# A nanobody on the helical face of D-dopachrome decarboxylase

The surface this nanobody covers is a mostly helical patch of D-dopachrome decarboxylase from Mytilus, where aromatic side chains lie among acidic and basic ones. All structures and outcomes here are computed, with effects on binding predicted by scoring modelled interfaces rather than measured.

Target sequence: MPIVQVTTSLNKGLIPTDFAKKFSAFLAETLDKPIEKITLVITCDALVCNAGDESPFMLISIISIARFNEKDNPGYTDKITTFVKEETKLPGNKVQIVYTDLQPHMAGKGK

Starting nanobody: QVQLQESGGGVVGPGGSLRLACAFSGRISVILFMAWFRQTPGEERDFVAAIGRFRDRTSYGDFVEGRFTITRDNAKNTVNLQMNFLKPEDTADYYCAASTGVGPREDYDYWGQGTQVTVSS

The predicted pose of the binder on its target:
Amino acid sequence: MPIVQVTTSLNKGLIPTDFAKKFSAFLAETLDKPIEKITLVITCDALVCNAGDESPFMLISIISIARFNEKDNPGYTDKITTFVKEETKLPGNKVQIVYTDLQPHMAGKGK
Amino acid sequence: QVQLQESGGGVVGPGGSLRLACAFSGRISVILFMAWFRQTPGEERDFVAAIGRFRDRTSYGDFVEGRFTITRDNAKNTVNLQMNFLKPEDTADYYCAASTGVGPREDYDYWGQGTQVTVSS
């Protein structure tokens, strides 16, 4: 079920063309979830203002069942920010991640 | 865009040990699984061992029979194969391989050039 939303001021051309597929595979392995359960949406060329600053920035919202907690989240943050830095050149302090631990009854999918 | 380089091959007597190493470089962020394969002339490649890059999920070919151990060092971007109790049947070229986890499960995307292991009687 992980639902991942990425919003960034980076131009789409500055992101590898296979980024969505590679990041999805990376997240599936990192979160220990089947890749067929991952949904990733990437919005580029957004106007982002962080701390009053419009320099390049990336926001990542990750919603998942039974994965996010105080113990594990720092490890996810380290791995995700490292992946993003290597793929987009954004340093870790320009990436902000929000984790949402979701109860199963709060999610639905069409039949 | 990912390069793999094996080292540590050589000649050893039966019952001996060798430690193979594979260094990977380039676009390493996309590598999710690392593996060793081996090949004797005129035969197909045989799976030896695999390990996850971010999780310690290991698997071994049946012929390994507990004699080999795959490990990784992510700080050095290396994967190692400790080979113990070597038999003449283990004589082969050993190849390092890496997978991005995209596409068919058994497809490895990147391959090294191989290192020769010879177990002489």
């Amino acid at each position: 079920m992980p639902i991942v939303q990425v919003t960034t001021s980076l131009n789409k051309g500055l992101i590898p063309t296979d980024f969505a597929k590679k990041f999805s595979a990376f997240l599936a392995e990192t979160l220990d979830k089947p890749i067929e359960k991952i949904t990733l949406v990437i919005t580029c060329d957004a106007l982002v203002c962080n701390a009053g600053d419009e320099s390049p920035f990336m926001l990542i919202s990750i919603i998942s069942i039974a994965r996010f907690n105080e113990k594990d989240n720092p490890g996810y943050t380290d791995k995700i920010t490292t992946f993003v830095k290597e793929e987009t050149k954004l340093p870790g302090n320009k990436v902000q991640i929000v984790y949402t631990d979701l109860q199963p009854h709060m999610a639905g999918k069409g039949k | 865009q990912v390069q793999l380089q094996e080292s540590g091959g050589g000649v050893v007597g039966p019952g001996g040990s060798l430690r193979l190493a594979c260094a990977f470089s380039g676009r390493i962020s996309v590598i999710l699984f690392m593996a060793w394969f081996r090949q004797t002339p005129g035969e197909e490649r045989d799976f030896v061992a695999a390990i996850g890059r971010f999780r310690d999920r290991t698997s071994y070919g049946d012929f390994v029979e507990g004699r080999f151990t795959i490990t990784r060092d992510n700080a050095k971007n290396t994967v190692n194969l400790q080979m113990n109790f070597l038999k003449p049947e283990d004589t082969a070229d050993y190849y390092c391989a890496a997978s991005t986890g995209v596409g068919p499960r058994e497809d490895y995307d990147y391959w090294g050039q191989g290192t020769q292991v010879t177990v002489s009687s």

Numbering runs sequentially along each chain, without an antibody scheme. The binder uses all three of its recognition loops, CDR1, CDR2 and CDR3. Each candidate is made from the incumbent, the best design so far, and compared with it. Changes are always in the binder and carry forward only when a candidate becomes the incumbent.

## CDR1 and CDR3

What follows from changing serine 29 to lysine and glycine 101 to proline? Ser29, in CDR1, rests against the target's Phe83, Glu86 and Glu87 and hydrogen-bonds to both glutamates, while Gly101, in CDR3, only grazes the target's Ala25. The candidate is predicted to bind far worse, and no reliable pose emerges. Lysine may be too long despite its complementary charge, or proline may distort CDR3.

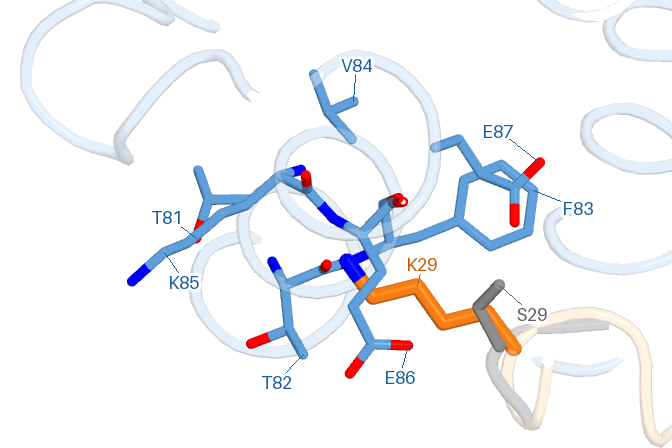
Serine 29 to lysine near the target's Phe83, Glu86 and Glu87, with the old side chain gray, the new one orange and target residues blue. Throughout, dashed lines are the polar contacts of just the one model drawn; the text goes by what most predictions agree on, which may be fewer bonds.

Does glutamate 106 to glycine matter, given that this CDR3 residue has no steady contact with the target? The change is expected to help, and the candidate becomes the incumbent. Glycine makes no lasting contact either, so the contacts offer no explanation. Removing a negative charge may suit this glutamate-rich surface.

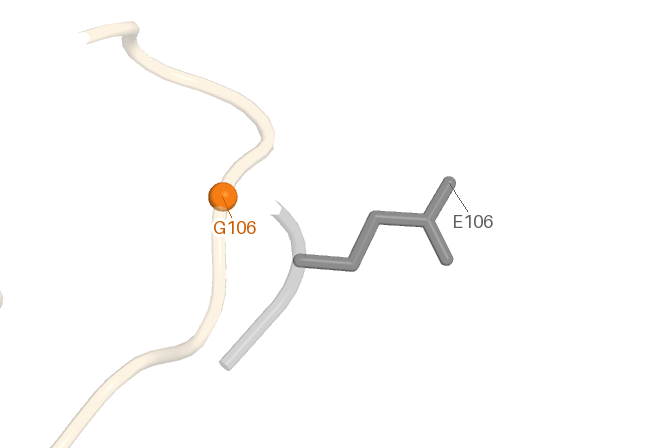
Glutamate 106 to glycine, with no target residue near enough to draw.

## CDR2 and CDR1 across the helices

In CDR2, Phe54 lies against the target's Phe26 and Lys79, and its backbone hydrogen-bonds to that lysine. How does phenylalanine 54 to histidine fare? It is predicted to destabilize the complex greatly, leaving the binder's placement uncertain. A polar ring is probably a poor partner for the nonpolar Phe26.

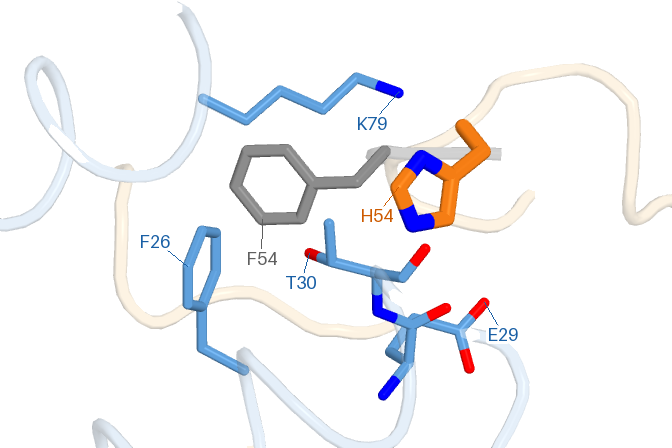
Phenylalanine 54 to histidine among the target's Phe26, Glu29, Thr30 and Lys79.

What about serine 29 to glycine, valine 30 to threonine and phenylalanine 33 to arginine, all in CDR1? Ser29 touches the target's Glu86 and hydrogen-bonds to its Glu87, while Val30 and Phe33 lean on the target's Lys22 and Glu29, respectively. By the score this candidate is far inferior, and it has no dependable pose. It gives up a hydroxyl and makes two nonpolar contacts more polar, any of which could be responsible.

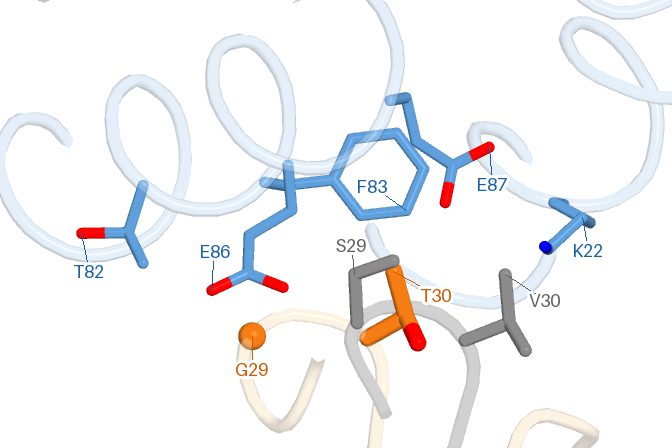
Serine 29 to glycine and valine 30 to threonine near the target's Lys22, Phe83, Glu86 and Glu87.

Suppose we change valine 30 to isoleucine, against the target's Lys22, and phenylalanine 54 to valine, against its Phe26 and Lys79. What results? The pair is predicted to bind far better and becomes the incumbent. Ile30 still meets Lys22. Val54 keeps the Phe26 contact and the backbone bond to Lys79, but now packs against the target's Glu29 instead of that lysine. Both branched, nonpolar side chains may fit more snugly, though the credit cannot be divided.

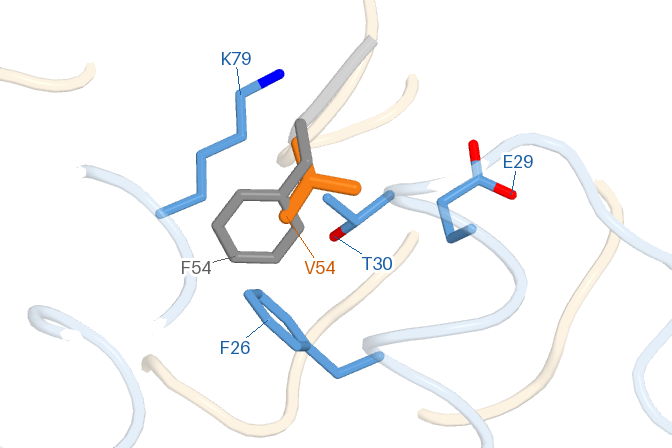
Phenylalanine 54 to valine beside the target's Phe26, Glu29, Thr30 and Lys79.

## The charged side chains and their neighbours

The binder's Arg27, in CDR1, touches the target's Pro16 and forms salt bridges with its Asp18 and Glu87, while Ile30 and Phe33 rest on the target's Lys22 and Glu29. What do arginine 27 to tyrosine, isoleucine 30 to glutamine and phenylalanine 33 to asparagine do together? They are expected to hurt badly, and the model settles on no clear arrangement. Tyrosine cannot form salt bridges, and the two amides offer less nonpolar surface, so several causes are plausible.

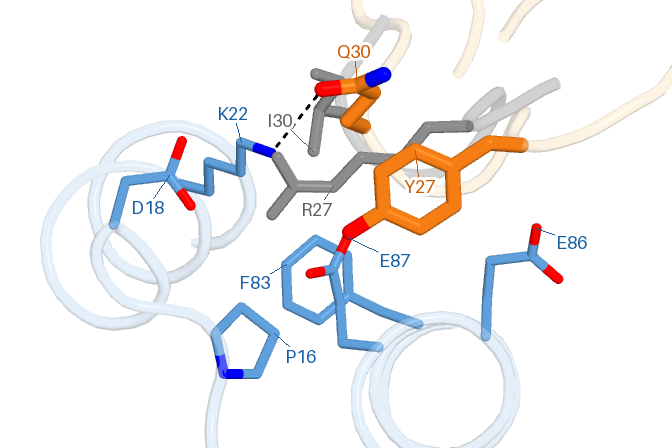
Arginine 27 to tyrosine and isoleucine 30 to glutamine near the target's Pro16, Asp18, Lys22 and Glu87.

Where do serine 29 to glutamate and arginine 57 to lysine lead? Ser29 sits against the target's Phe83, Glu86 and Glu87, and Arg57, in CDR2, pairs with the target's Glu29. Predicted binding is much worse, with no trustworthy pose. A new acid beside two glutamates probably meets repulsion, although lysine may also fail to reproduce arginine's reach.

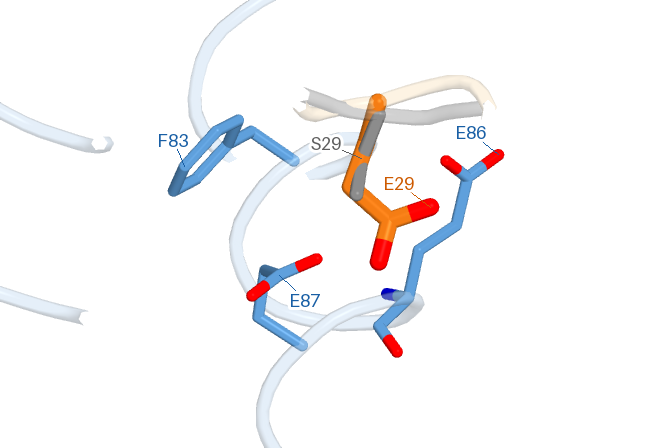
Serine 29 to glutamate beside the target's Phe83, Glu86 and Glu87.

How does the complex respond to arginine 27 to leucine, phenylalanine 33 to tryptophan and arginine 57 to glutamine? Arg27 bridges the target's Asp18 and Glu87, and both Phe33 and Arg57 contact its Glu29. The prediction is strong destabilization, and the docking becomes uncertain. Losing two positive charges opposite acids seems a likely cause, but the larger ring could contribute.

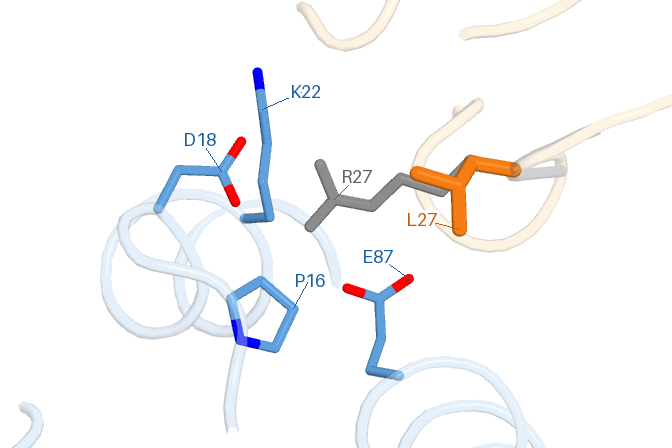
Arginine 27 to leucine near the target's Pro16, Asp18, Lys22 and Glu87.

What if arginine 27 to leucine comes with isoleucine 28 to methionine and isoleucine 30 to leucine? Arg27 holds its salt bridges, Ile28 has no consistent target contact, and Ile30 meets the target's Lys22. This candidate is far inferior by the score and cannot be placed with confidence. The missing arginine is again a suspect, though the other changes might reshape CDR1.

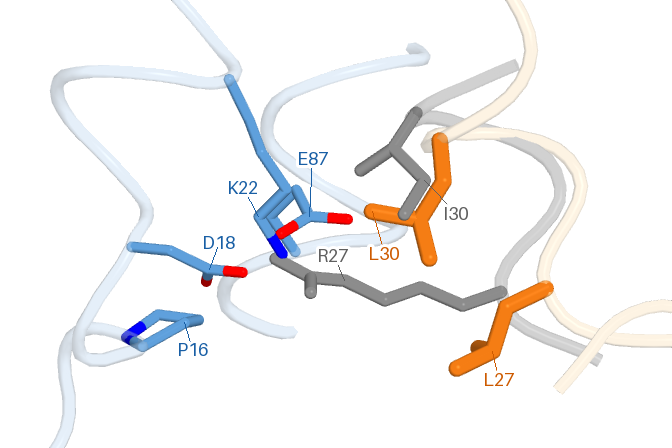
Arginine 27 to leucine and isoleucine 30 to leucine near the target's Pro16, Asp18, Lys22 and Glu87.

And what of serine 29 to isoleucine, valine 54 to aspartate and valine 102 to tyrosine, one in each loop? Ser29 hydrogen-bonds to the target's Glu87, Val54 touches its Phe26 and Glu29, and Val102 touches its Ile35. The set is expected to hurt greatly, and it yields no convincing pose. The lost hydroxyl, an acid facing Glu29 or a bulky ring at Ile35 could each be the reason.

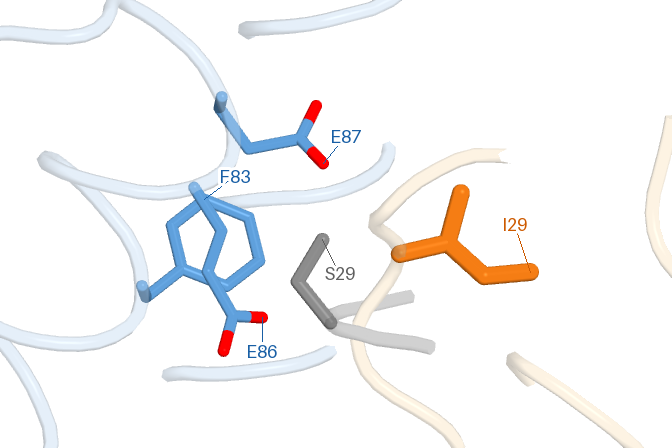
Serine 29 to isoleucine beside the target's Phe83, Glu86 and Glu87.

## Around the target's Lys22 and Phe26

The binder's Gly101 makes no steady contact in the incumbent. What does glycine 101 to glutamate bring? The candidate is predicted to bind far worse, and its pose is unresolved. No lost contact at this position accounts for that. CDR3 may need glycine's small size or backbone freedom, which would also fit the earlier proline candidate.

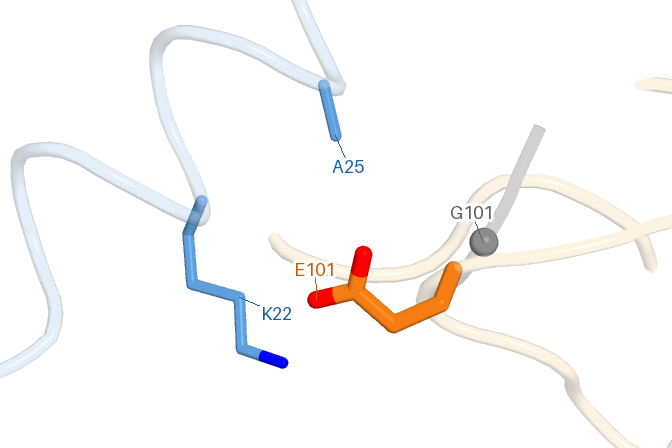
Glycine 101 to glutamate near the target's Lys22 and Ala25.

Next is isoleucine 30 to tryptophan, where the old side chain rests on the target's Lys22. What does the larger residue do? It is predicted to destabilize the complex considerably. Trp30 keeps Lys22, reaches the target's Phe83 and Glu87, and hydrogen-bonds to the latter, but the binder's Arg27 loses its salt bridge to the target's Asp18. The ring probably disturbs its neighbours at a cost its extra contacts do not repay.

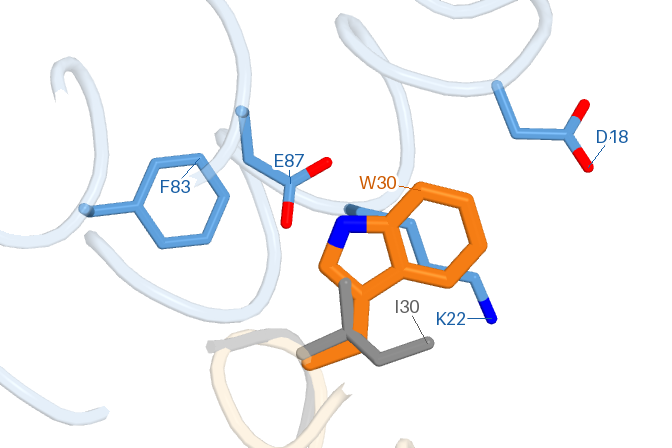
Isoleucine 30 to tryptophan among the target's Asp18, Lys22, Phe83 and Glu87.

How do valine 54 to phenylalanine and threonine 100 to aspartate combine? Val54 touches the target's Phe26 and Glu29, and Thr100, in CDR3, lies against its Lys22 and hydrogen-bonds to it. The score rates the pair far inferior. Asp100 gains a salt bridge to Lys22, while Phe54 keeps Phe26 and the backbone bond to the target's Lys79 but loses Glu29. The ring may fit less well than valine, or the aspartate may be costly to strip of water.

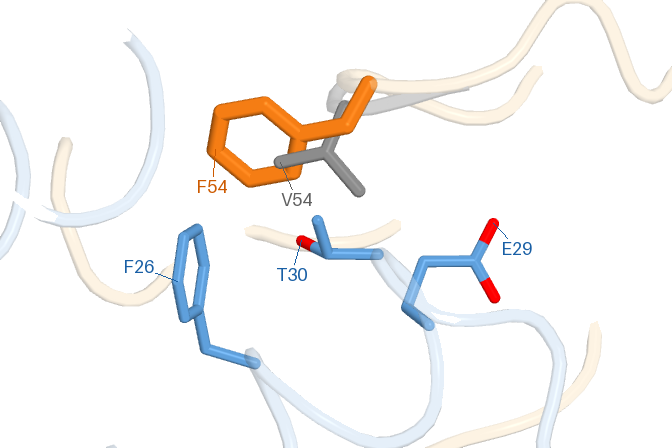
Valine 54 to phenylalanine beside the target's Phe26, Glu29 and Thr30.

What happens with arginine 27 to histidine and valine 54 to methionine? Arg27 pairs with the target's Asp18 and Glu87, and Val54 sits on its Phe26 and Glu29. Much worse binding is predicted, without a well-defined pose. Histidine, short and mostly neutral, is unlikely to span both acids, and flexible methionine may add a cost of its own.

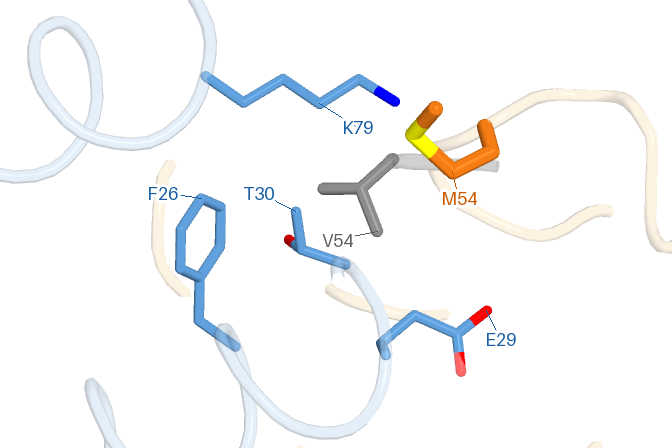
Valine 54 to methionine near the target's Phe26, Glu29, Thr30 and Lys79.

What is the effect of isoleucine 30 to asparagine alone, at the contact with the target's Lys22? The change is expected to hurt severely. Asn30 still touches Lys22, so the partner alone does not explain the result. Considered with the tryptophan, it suggests that this position needs both nonpolar character and modest size.

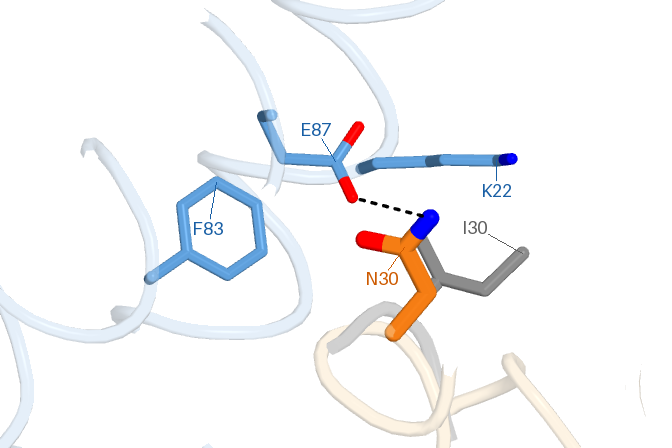
Isoleucine 30 to asparagine near the target's Lys22, Phe83 and Glu87.

## CDR2, CDR3 and the target's Glu29

The binder's Met34 in CDR1, Gly52 in CDR2 and Pro104 in CDR3 all lack steady target contacts. What comes of methionine 34 to leucine, glycine 52 to serine and proline 104 to leucine? Together they are predicted to stabilize the complex, and this candidate becomes the incumbent. Ser52 gains a hydrogen bond to the target's Glu29, while the binder's Leu32 loses its contact with that residue. Neither new leucine touches the target consistently. The hydrogen bond is a plausible reason, but effects on loop shape cannot be excluded.

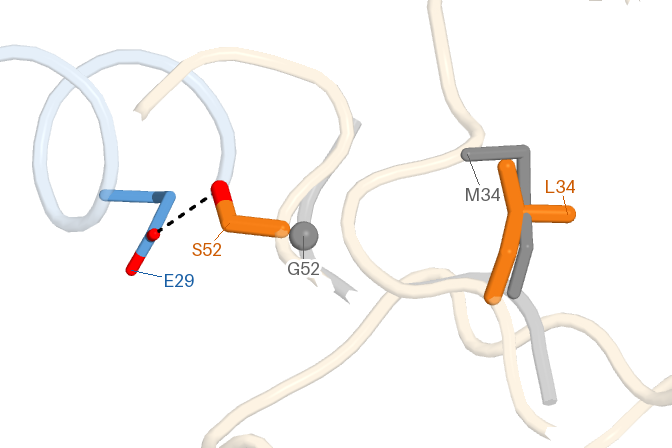
Glycine 52 to serine and methionine 34 to leucine, with the target's Glu29.

Does aspartate 107 to proline make a difference, at a CDR3 position with no lasting target contact? Predicted binding is about the same, so the incumbent stays. Pro107 also remains out of steady contact, although the binder's Val102 now touches the target's Ala25. Removing an acid from this loop is apparently not always an advantage.

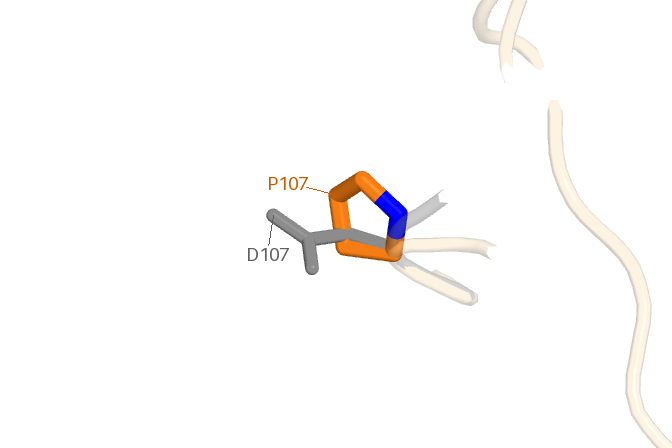
Aspartate 107 to proline, with no target residue close enough to show.

In CDR2, Arg55 lies along the target's Glu29, Thr30 and Asp32 and forms salt bridges with both acids. How does arginine 55 to asparagine compare? It is predicted to bind far worse. Asn55 hydrogen-bonds to Glu29, including its backbone, and the binder's Val54 gains contact with the target's Thr30, but both salt bridges are gone. A short, neutral amide probably cannot replace a long cation serving two acids.

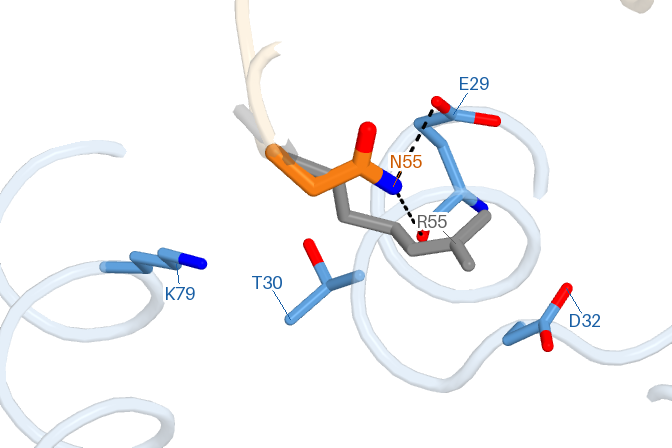
Arginine 55 to asparagine near the target's Glu29, Thr30, Asp32 and Lys79.

## The whole interface

The best design carries valine 30 to isoleucine, methionine 34 to leucine, glycine 52 to serine, phenylalanine 54 to valine, proline 104 to leucine and glutamate 106 to glycine. It is predicted to bind far better than the starting nanobody, with a confidently modelled interface.

Final nanobody: QVQLQESGGGVVGPGGSLRLACAFSGRISIILFLAWFRQTPGEERDFVAAISRVRDRTSYGDFVEGRFTITRDNAKNTVNLQMNFLKPEDTADYYCAASTGVGLRGDYDYWGQGTQVTVSS

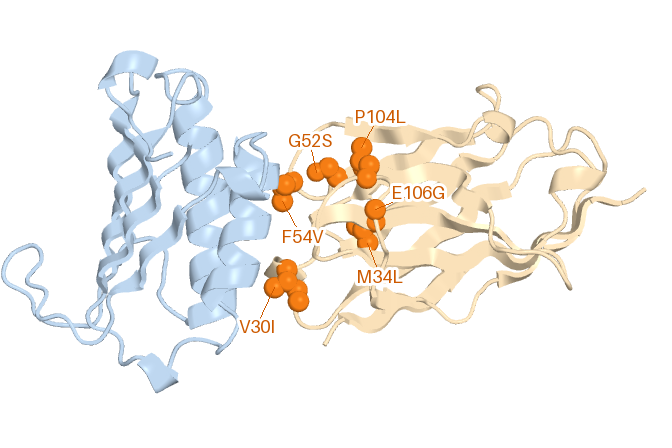
The final complex, with the target pale blue, the binder pale orange and side chains that differ from the start as orange spheres.

The predictions favor positive charge opposite the target's acids: the binder's Arg27 at Asp18 and Glu87, Arg55 at Glu29 and Asp32, and Arg57 at Glu29. The evidence is clearest for Arg55, the only one changed alone. They also favor small hydroxyl side chains, with the binder's Ser29, Ser52 and Thr100 hydrogen-bonding to the target's Glu87, Glu29 and Lys22, respectively, though none is tested in isolation.

For packing, the predictions favor compact, branched, nonpolar residues, with the binder's Ile30 on the target's Lys22 and Val54 on its Phe26 and Glu29. The binder's Leu32, Phe33 and Val102 complete the modelled cover, over the target's Ala25 and Phe26, Glu29, and Ile35, respectively.

The predictions argue against removing the arginines, putting polar side chains at binder positions 30 or 54, crowding position 30 with a large ring, or replacing the binder's Gly101. On this surface, a new contact appears worthwhile only when the existing charge pairs and close fit survive.